# Fitting a minibinder to a DUF1877 family protein

How can a small helical protein grip a surface that mixes acidic loops with aromatic and aliphatic side chains? Carboxylates need water or polar partners, while nonpolar groups favor burial. This site on a DUF1877 family protein from Actinomycetes makes both demands of a 73-residue minibinder.

Target sequence: MSINGNWLRVTPAELARAKDDLDWAEEFVQAAVAAEDERLCGTDKAWQAFEFLLERRGFDIEIAYGAESFVETPDLDPDDEEFVEPEVDWGYGPPRYLTPEQVATAATELAGLTEDDLIRGVDPAELTRAQIYPDVWDRPDELRWVTHHLPYVQDYFAAAAKDGDAIICWLD

Starting binder: SKEVMEYLRKKLDNARMMVENLGTEEEKEKFREKARKLFKLALEGKTDSPEFKEIVKQARRLAYAVMIRVKLQ

Backbone model:
Amino acid sequence: MSINGNWLRVTPAELARAKDDLDWAEEFVQAAVAAEDERLCGTDKAWQAFEFLLERRGFDIEIAYGAESFVETPDLDPDDEEFVEPEVDWGYGPPRYLTPEQVATAATELAGLTEDDLIRGVDPAELTRAQIYPDVWDRPDELRWVTHHLPYVQDYFAAAAKDGDAIICWLD
Amino acid sequence: SKEVMEYLRKKLDNARMMVENLGTEEEKEKFREKARKLFKLALEGKTDSPEFKEIVKQARRLAYAVMIRVKLQ
Repeated sequence: MSINGNWLRVTPAELARAKDDLDWAEEFVQAAVAAEDERLCGTDKAWQAFEFLLERRGFDIEIAYGAESFVETPDLDPDDEEFVEPEVDWGYGPPRYLTPEQVATAATELAGLTEDDLIRGVDPAELTRAQIYPDVWDRPDELRWVTHHLPYVQDYFAAAAKDGDAIICWLD
Repeated sequence: SKEVMEYLRKKLDNARMMVENLGTEEEKEKFREKARKLFKLALEGKTDSPEFKEIVKQARRLAYAVMIRVKLQ
């Protein structure tokens, strides 16, 4: 059993519709997956480690998780212990998204990186201590497995930024 | 105070739902302690501080660790 990170590039109009109707959005994404749509991309099991390495480099935009939420949650009240039912679950949580502006910013920041930049000075034990999925960081070369995704992610974000796309993000 | 609550909700939106729905009582209390610290820091205007940013990361990681433990058993 594994948890995979997924992206679907969408136009601003498609994002707006998704925000208005998450049932439509889920059907839209499922149709794209079934068609092996060229707008799909992913990092397989590397999503959390990839995000961790970017955070370590000072990225503020959470591109693997998704920076924005579709689903409203109750106000955070530290004294409220009532059960909160999840409204939407696309596998391992609700979907999130990146705005076209966030995509463009991330594309620029990603373009300046090499695979070596991501792992320079990184002790794999940092990922183990932070409980980063999957728990494999005691094995040699696992950081390189994660950074292998970088060229594909760079190309994907550059293409999305060029077209002014947003990105829908989910884990399944 | 309403603005602070909306800001925190956006920062932690799905993390709270994961922990409250899937967590043990110990995990729930750990998350609630972090949320209380974030609320206090936000009221003090310290949302750009290293302490605030680190606690947000810790809260989010706790939520994903809970989800992974429950769903991947």

All structures and binding outcomes here come from computation, with none measured experimentally. Each trial makes replacements in the binder and is compared with the baseline, the best design so far.

## Trial 1: Ile68 to Tyr

Ile68, in the binder's third helix, rests against target Tyr133. Would an aromatic ring suit this position?

Prediction: The replacement is predicted to be deleterious. No reliable binding arrangement emerges, so crowding by the larger ring is only a possible explanation.

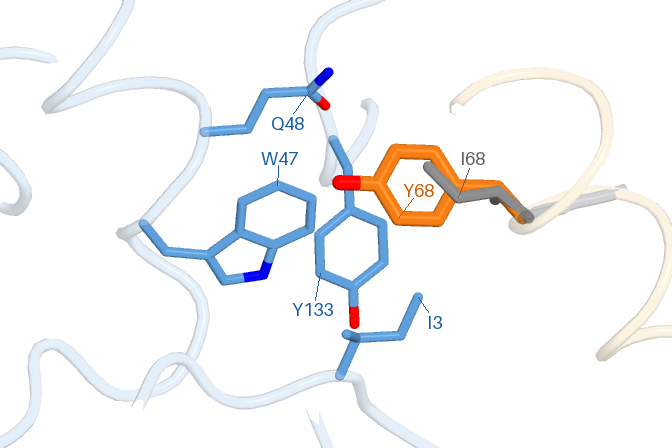
Ile68 to Tyr, overlaid on the earlier pose near target Ile3, Trp47 and Tyr133, with the old side chain gray, the new one orange and target residues blue. Only one of the repeated predictions is pictured each time, with dashes for its possible hydrogen bonds; only those that persist from model to model count as bonds in the text.

## Trial 2: Asn21 to Val and Leu72 to Tyr

Asn21, in the first helix, touches target Phe83 and Pro86 and hydrogen-bonds to the Val84 backbone. Leu72, in the third, meets target Met1, Ile3, Tyr92 and Tyr133. What happens when both change?

Prediction: This is a poorer predicted binder, and its placement is uncertain. Valine cannot make the side-chain hydrogen bond, and tyrosine may be too large for leucine's site.

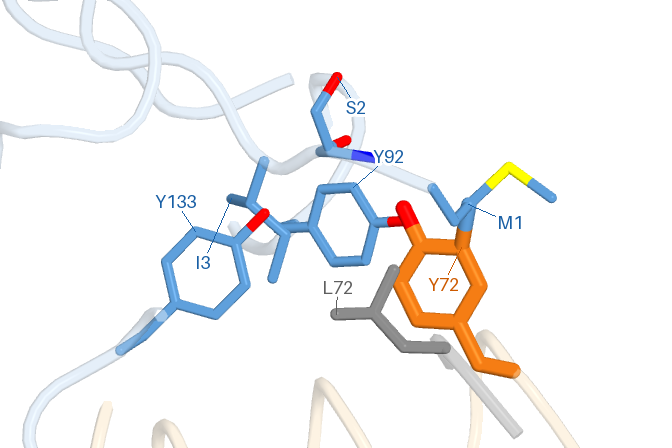
Leu72 to Tyr near target Met1, Ile3, Tyr92 and Tyr133.

## Trial 3: Asn21 to Ile and Leu72 to Tyr

How does the same tyrosine fare if isoleucine takes Asn21's place beside target Phe83?

Prediction: The pair is expected to reduce affinity, again without a dependable pose. Suspicion falls on the shared Tyr72, although neither trial isolates it.

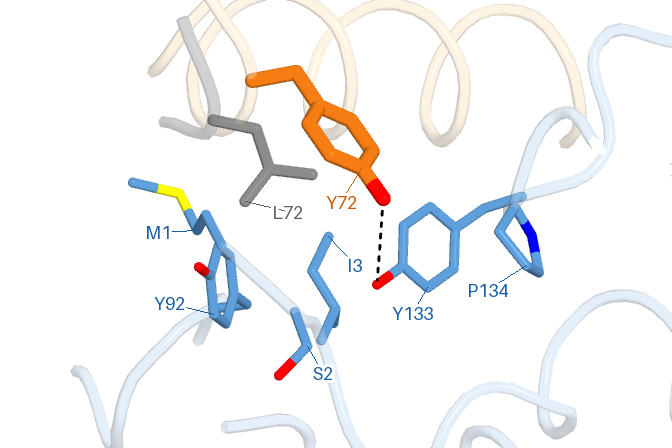
Leu72 to Tyr near target Met1, Tyr92, Tyr133 and Pro134.

## Trial 4: Asn14 to Phe

Asn14, in the first helix, lies against target Pro94. What follows from exchanging its amide for a phenyl ring?

Prediction: The replacement is predicted to be beneficial and enters the baseline. Phe14 still touches Pro94, and its nonpolar face probably suits proline better. Elsewhere, binder Arg32 loses its salt bridge to target Glu81.

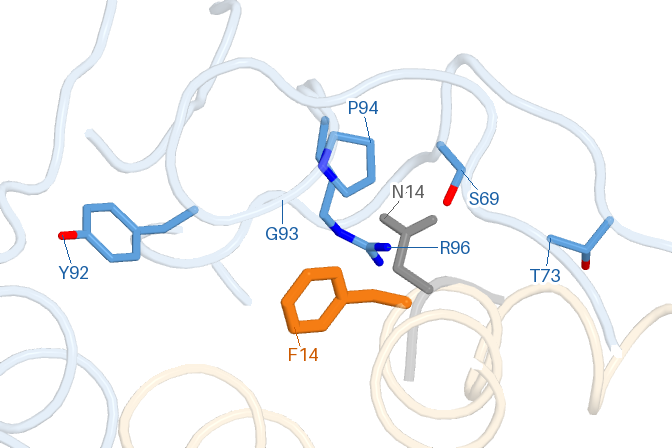
Asn14 to Phe near target Thr73, Pro94 and Arg96.

## Trial 5: Asn21 to Glu and Arg36 to Tyr

Asn21 contacts target Phe83 and the Val84 backbone, while Arg36, in the second helix, leans on target Pro78. Can glutamate and tyrosine serve here?

Prediction: A large predicted loss follows, with no trustworthy pose. Adding a negative charge and removing a positive one plausibly works against this acidic loop.

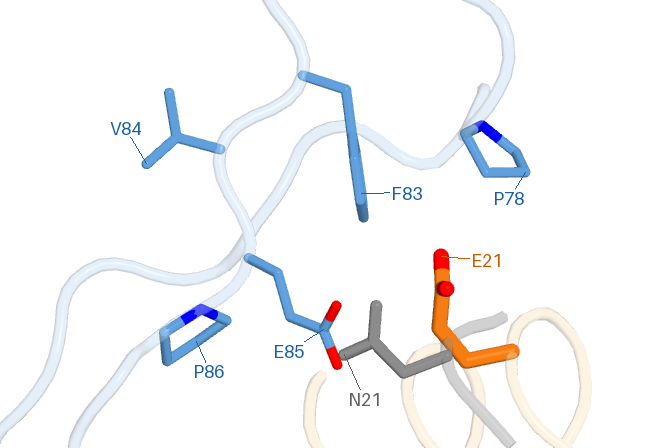
Asn21 to Glu near target Phe83, Val84 and Glu85.

## Trial 6: Leu8 to Arg and Arg36 to Glu

Leu8, in the first helix, grazes target Leu76, and Arg36 meets target Pro78. What does this redistribution of charge do?

Prediction: It is predicted to be very harmful, and the binding geometry is unresolved. Arg8 may bring charge into a nonpolar region, or Glu36 may repel the loop.

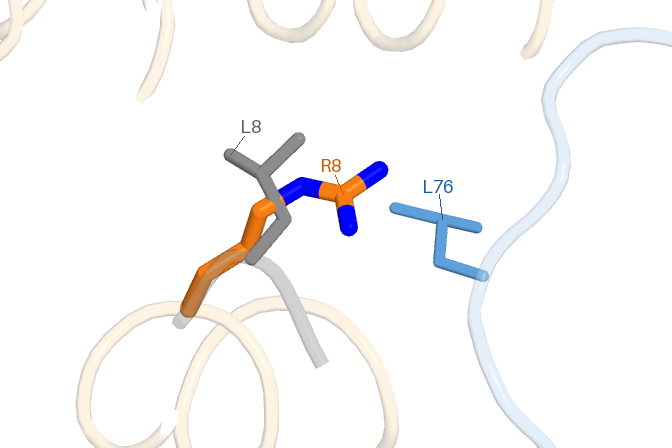
Leu8 to Arg, overlaid on the earlier pose beside target Leu76.

## Trial 7: Arg36 to Leu and Tyr64 to Leu

Arg36 touches target Pro78, and Tyr64, in the third helix, sits against target Trp47, Tyr65 and Leu171. Can leucine stand in for both?

Prediction: Affinity is expected to fall, and the binder cannot be placed reliably. Leucine may cover the aromatic patch less well, though losing Arg36 could also matter.

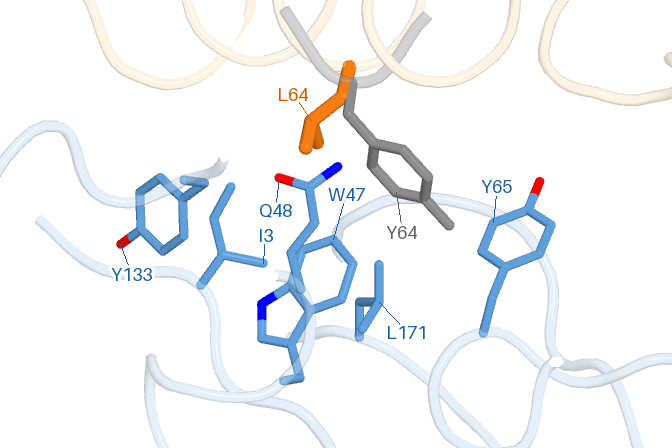
Tyr64 to Leu near target Trp47, Tyr65 and Leu171.

## Trial 8: Asp13 to Gly and Lys57 to Ala

Asp13, in the first helix, hydrogen-bonds to target Ser69, touches Thr73 and forms a salt bridge with Arg96. Lys57, in the third, contacts target Glu55. What comes of trimming both?

Prediction: A large predicted gain makes this the baseline. Gly13 only brushes target Thr73, Pro74 and Leu76, and Ala57 scarcely reaches Glu55. Binder Phe14, however, adds contacts with target Tyr65, Thr73 and Arg96. Removing aspartate may let the helix settle more favorably, but either replacement could contribute.

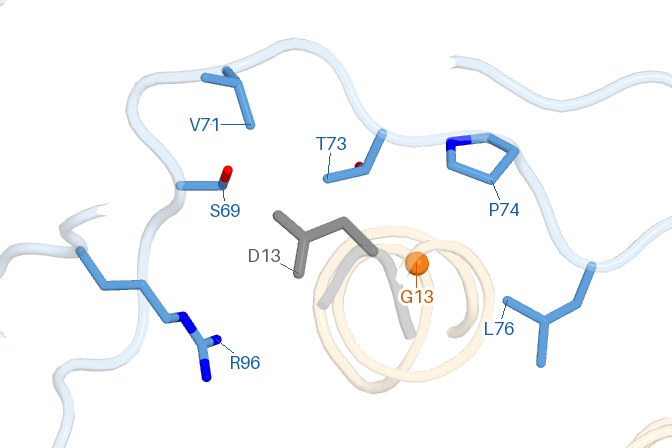
Asp13 to Gly near target Ser69, Thr73 and Arg96.

## Trial 9: Lys53 to Leu

Lys53, in the third helix, just reaches target Asp60. Does its charge matter?

Prediction: Leucine is predicted to be neutral and is not carried forward. It makes no consistent target contact, and there was probably little to lose.

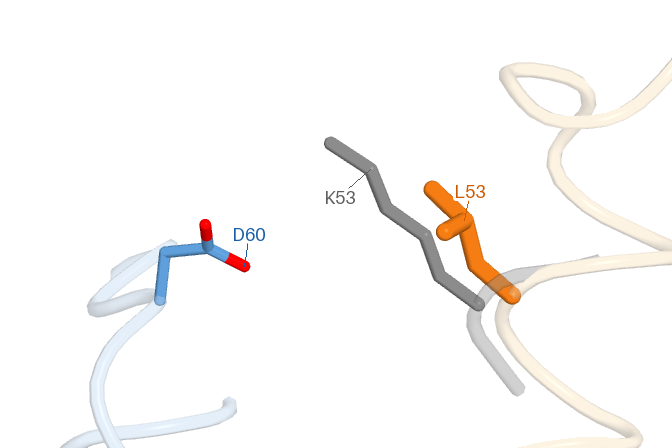
Lys53 to Leu near target Asp60.

## Trial 10: Leu8 to Tyr and Phe39 to Ile

Leu8 skims target Leu76, while Phe39, in the second helix, presses against it. Can the aromatic ring move between these positions?

Prediction: The pair is predicted to be strongly deleterious. Tyr8 hardly touches Leu76, and Ile39 only grazes target Asp77 and Pro78. Neither seems to replace the nonpolar cover that Phe39 provides.

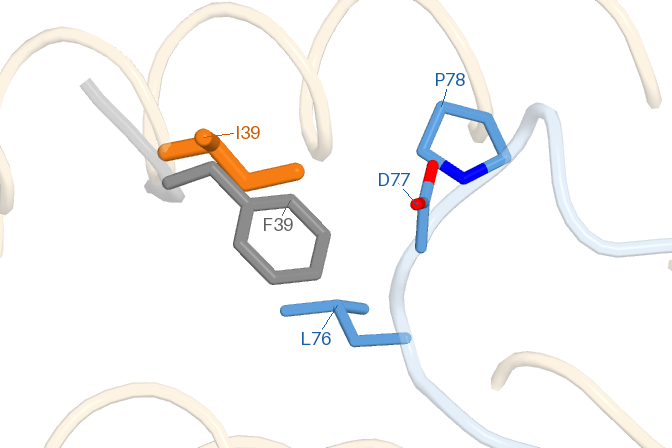
Phe39 to Ile near target Leu76, Asp77 and Pro78.

## Trial 11: Asn21 to Ile and Arg61 to Ser

Asn21 touches target Phe83. Arg61, in the third helix, lies against target Phe52, Ala130 and Ile132 and pairs with Glu55. How do isoleucine and serine compare?

Prediction: Together they are predicted to be harmless, and the baseline stays. Ile21 meets target Phe83 and Glu85. Ser61 hydrogen-bonds to target Gln48 and the backbones of Ala130 and Gln131, perhaps offsetting the lost salt bridge.

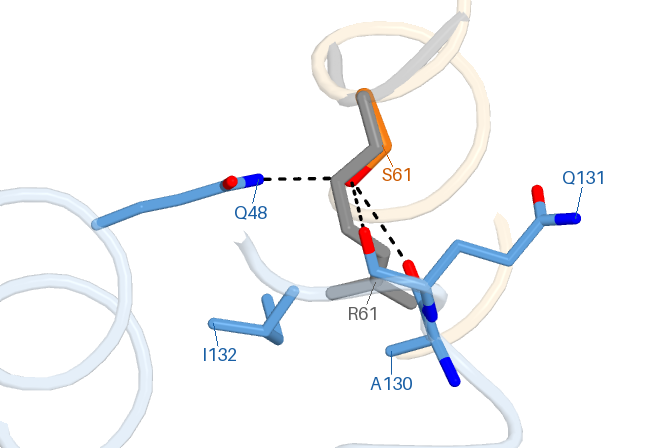
Arg61 to Ser near target Gln48, Ala130 and Gln131, with the old binder overlaid on the new pose.

## Trial 12: Arg16 to Ala and Met17 to Tyr

In the first helix, Arg16 touches target Pro74 and Leu76 and hydrogen-bonds to the backbones of Asp75, Asp77 and Asp80. Met17 meets target Val71, Pro74 and Pro86. What if one shrinks and the other grows?

Prediction: The result is a predicted loss. Tyr17 lies along target residues Phe83 through Pro86, while Ala16 only skims Glu81. Losing arginine's hold on the loop backbone is a likely cost.

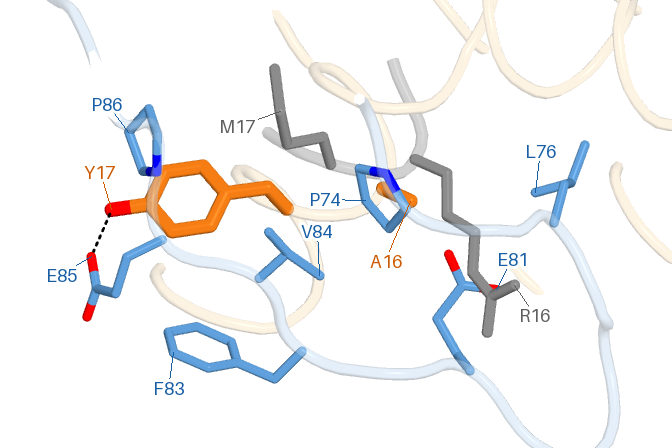
Arg16 to Ala and Met17 to Tyr near target Pro74, Glu81, Phe83 and Pro86.

## Trial 13: Gly13 to Met and Phe14 to Met

Gly13 lightly touches target Thr73, Pro74 and Leu76, and Phe14 contacts target Tyr65, Thr73, Pro94 and Arg96. Would two flexible side chains fit?

Prediction: The variant is a poorer predicted binder. Met13 rests on Thr73 and Pro74, while Met14 keeps only Pro94 and Arg96. Added bulk at position 13 or reduced packing at 14 could be responsible.

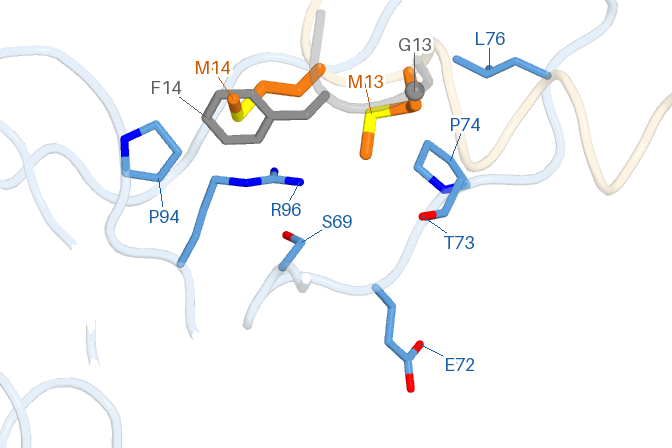
Gly13 to Met and Phe14 to Met near target Thr73, Pro74, Pro94 and Arg96.

## Trial 14: Arg61 to Lys

Arg61 contacts target Phe52, Ala130 and Ile132 and forms a salt bridge with Glu55. Is lysine equivalent?

Prediction: Lysine is expected to reduce affinity sharply. It keeps all those partners, and although binder Tyr64 loses touch with target Gln48, the contacts do not explain so large an effect.

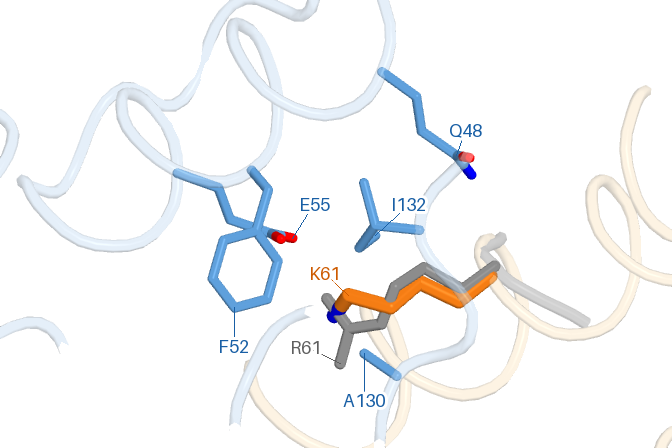
Arg61 to Lys near target Phe52, Glu55, Ala130 and Ile132.

## Trial 15: Gly13 to Tyr

Gly13 has only glancing contact with target Thr73, Pro74 and Leu76. What does a large ring do here?

Prediction: It is predicted to be harmful. Tyr13 lies against Thr73 and Pro74, but binder Arg9 loses target Pro74 and binder Leu12 loses target Leu76. Bulk here appears to disturb the neighboring packing.

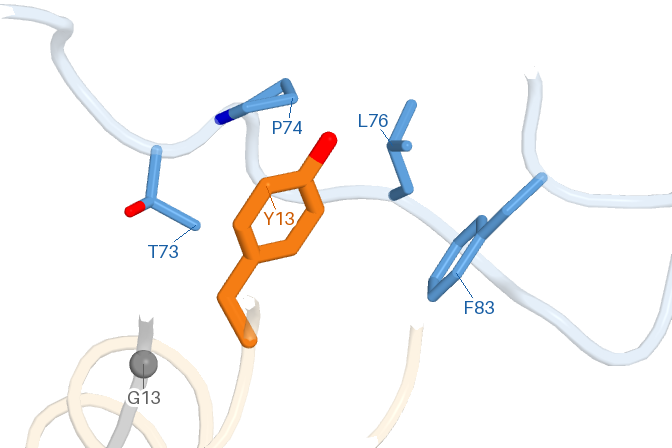
Gly13 to Tyr near target Thr73, Pro74 and Leu76.

## Trial 16: Phe14 to Leu and Glu20 to Tyr

Phe14 meets target Tyr65, Thr73, Pro94 and Arg96, and Glu20, farther along the helix, touches target Phe83. How do leucine and tyrosine fare?

Prediction: The pair is expected to enhance affinity and joins the baseline. Leu14 trades Tyr65 for target Ser69, and Tyr20 contacts target Glu81 and Phe83. Replacing a carboxylate with a ring may suit the acidic loop, though the two effects cannot be separated.

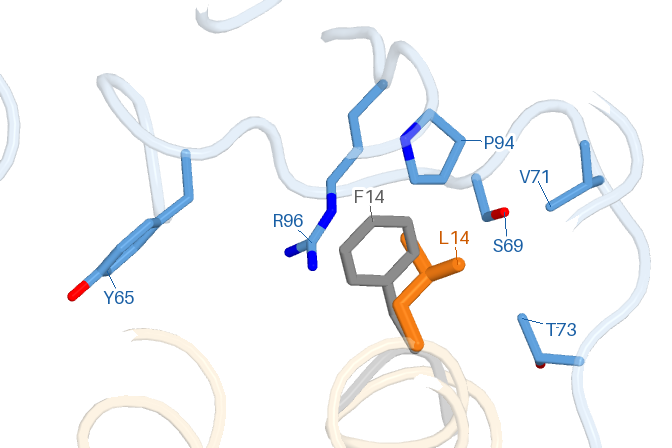
Phe14 to Leu near target Ser69, Thr73, Pro94 and Arg96.

## Trial 17: Met5 to Phe

Met5, early in the first helix, rests on target Asp75. Does phenylalanine make a difference?

Prediction: It is predicted to be neutral and is not kept. Phe5 has no stable target contact, suggesting that this position contributes little.

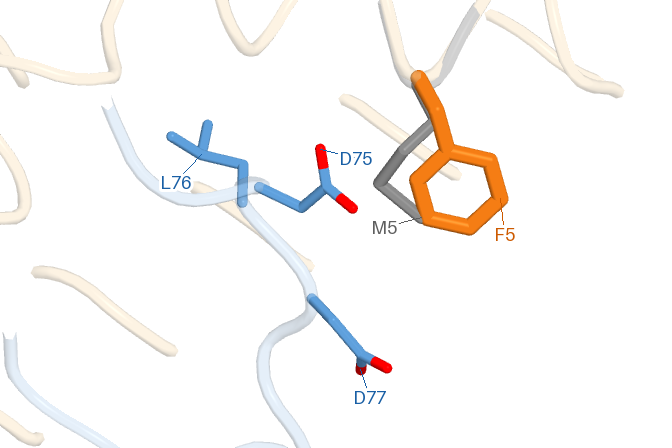
Met5 to Phe near target Asp75, Leu76 and Asp77.

## What the target wants

The best design comes from trial 16 and is a far better predicted binder than the start, with a confidently modelled interface. It carries Asp13 to Gly, Asn14 to Leu, Glu20 to Tyr and Lys57 to Ala.

Final binder: SKEVMEYLRKKLGLARMMVYNLGTEEEKEKFREKARKLFKLALEGKTDSPEFKEIVAQARRLAYAVMIRVKLQ

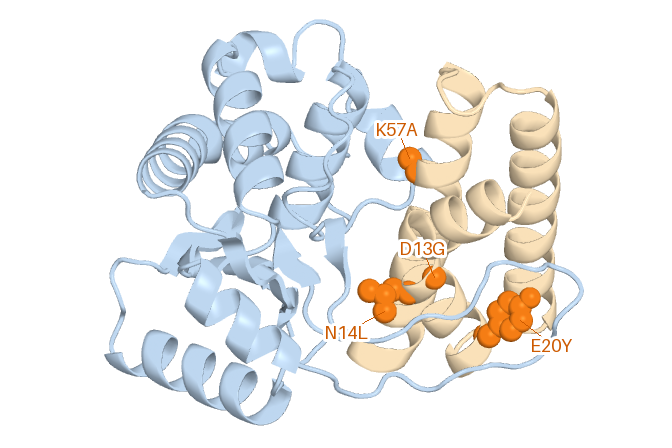
The final complex, with the target pale blue, the binder pale orange and side chains that differ from the start as orange spheres.

Along the binder's first helix, the predictions favor glycine at 13 and a nonpolar side chain at 14, facing target Pro94. In the favored design, Arg16 hydrogen-bonds to the acidic loop's backbone, while Met17, Tyr20 and Asn21 lie against that loop. From the second helix, Phe39 covers target Leu76 and Arg36 meets target Pro78.

On the third helix, the predictions favor keeping aromatic Tyr64 and aliphatic Ile68 and Leu72 against the patch formed by target Trp47, Tyr92 and Tyr133. Binder Arg60, Arg61 and Lys71 supply salt bridges, while positions 5 and 53 tolerate the replacements tried.

The predictions disfavor tyrosine at binder positions 13 and 68, and lysine at 61, even though serine there is tolerated alongside Ile21. Paired replacements also argue, less directly, against tyrosine at 72, new negative charge beside the acidic loop, and giving up Arg16, Arg36 or Phe39.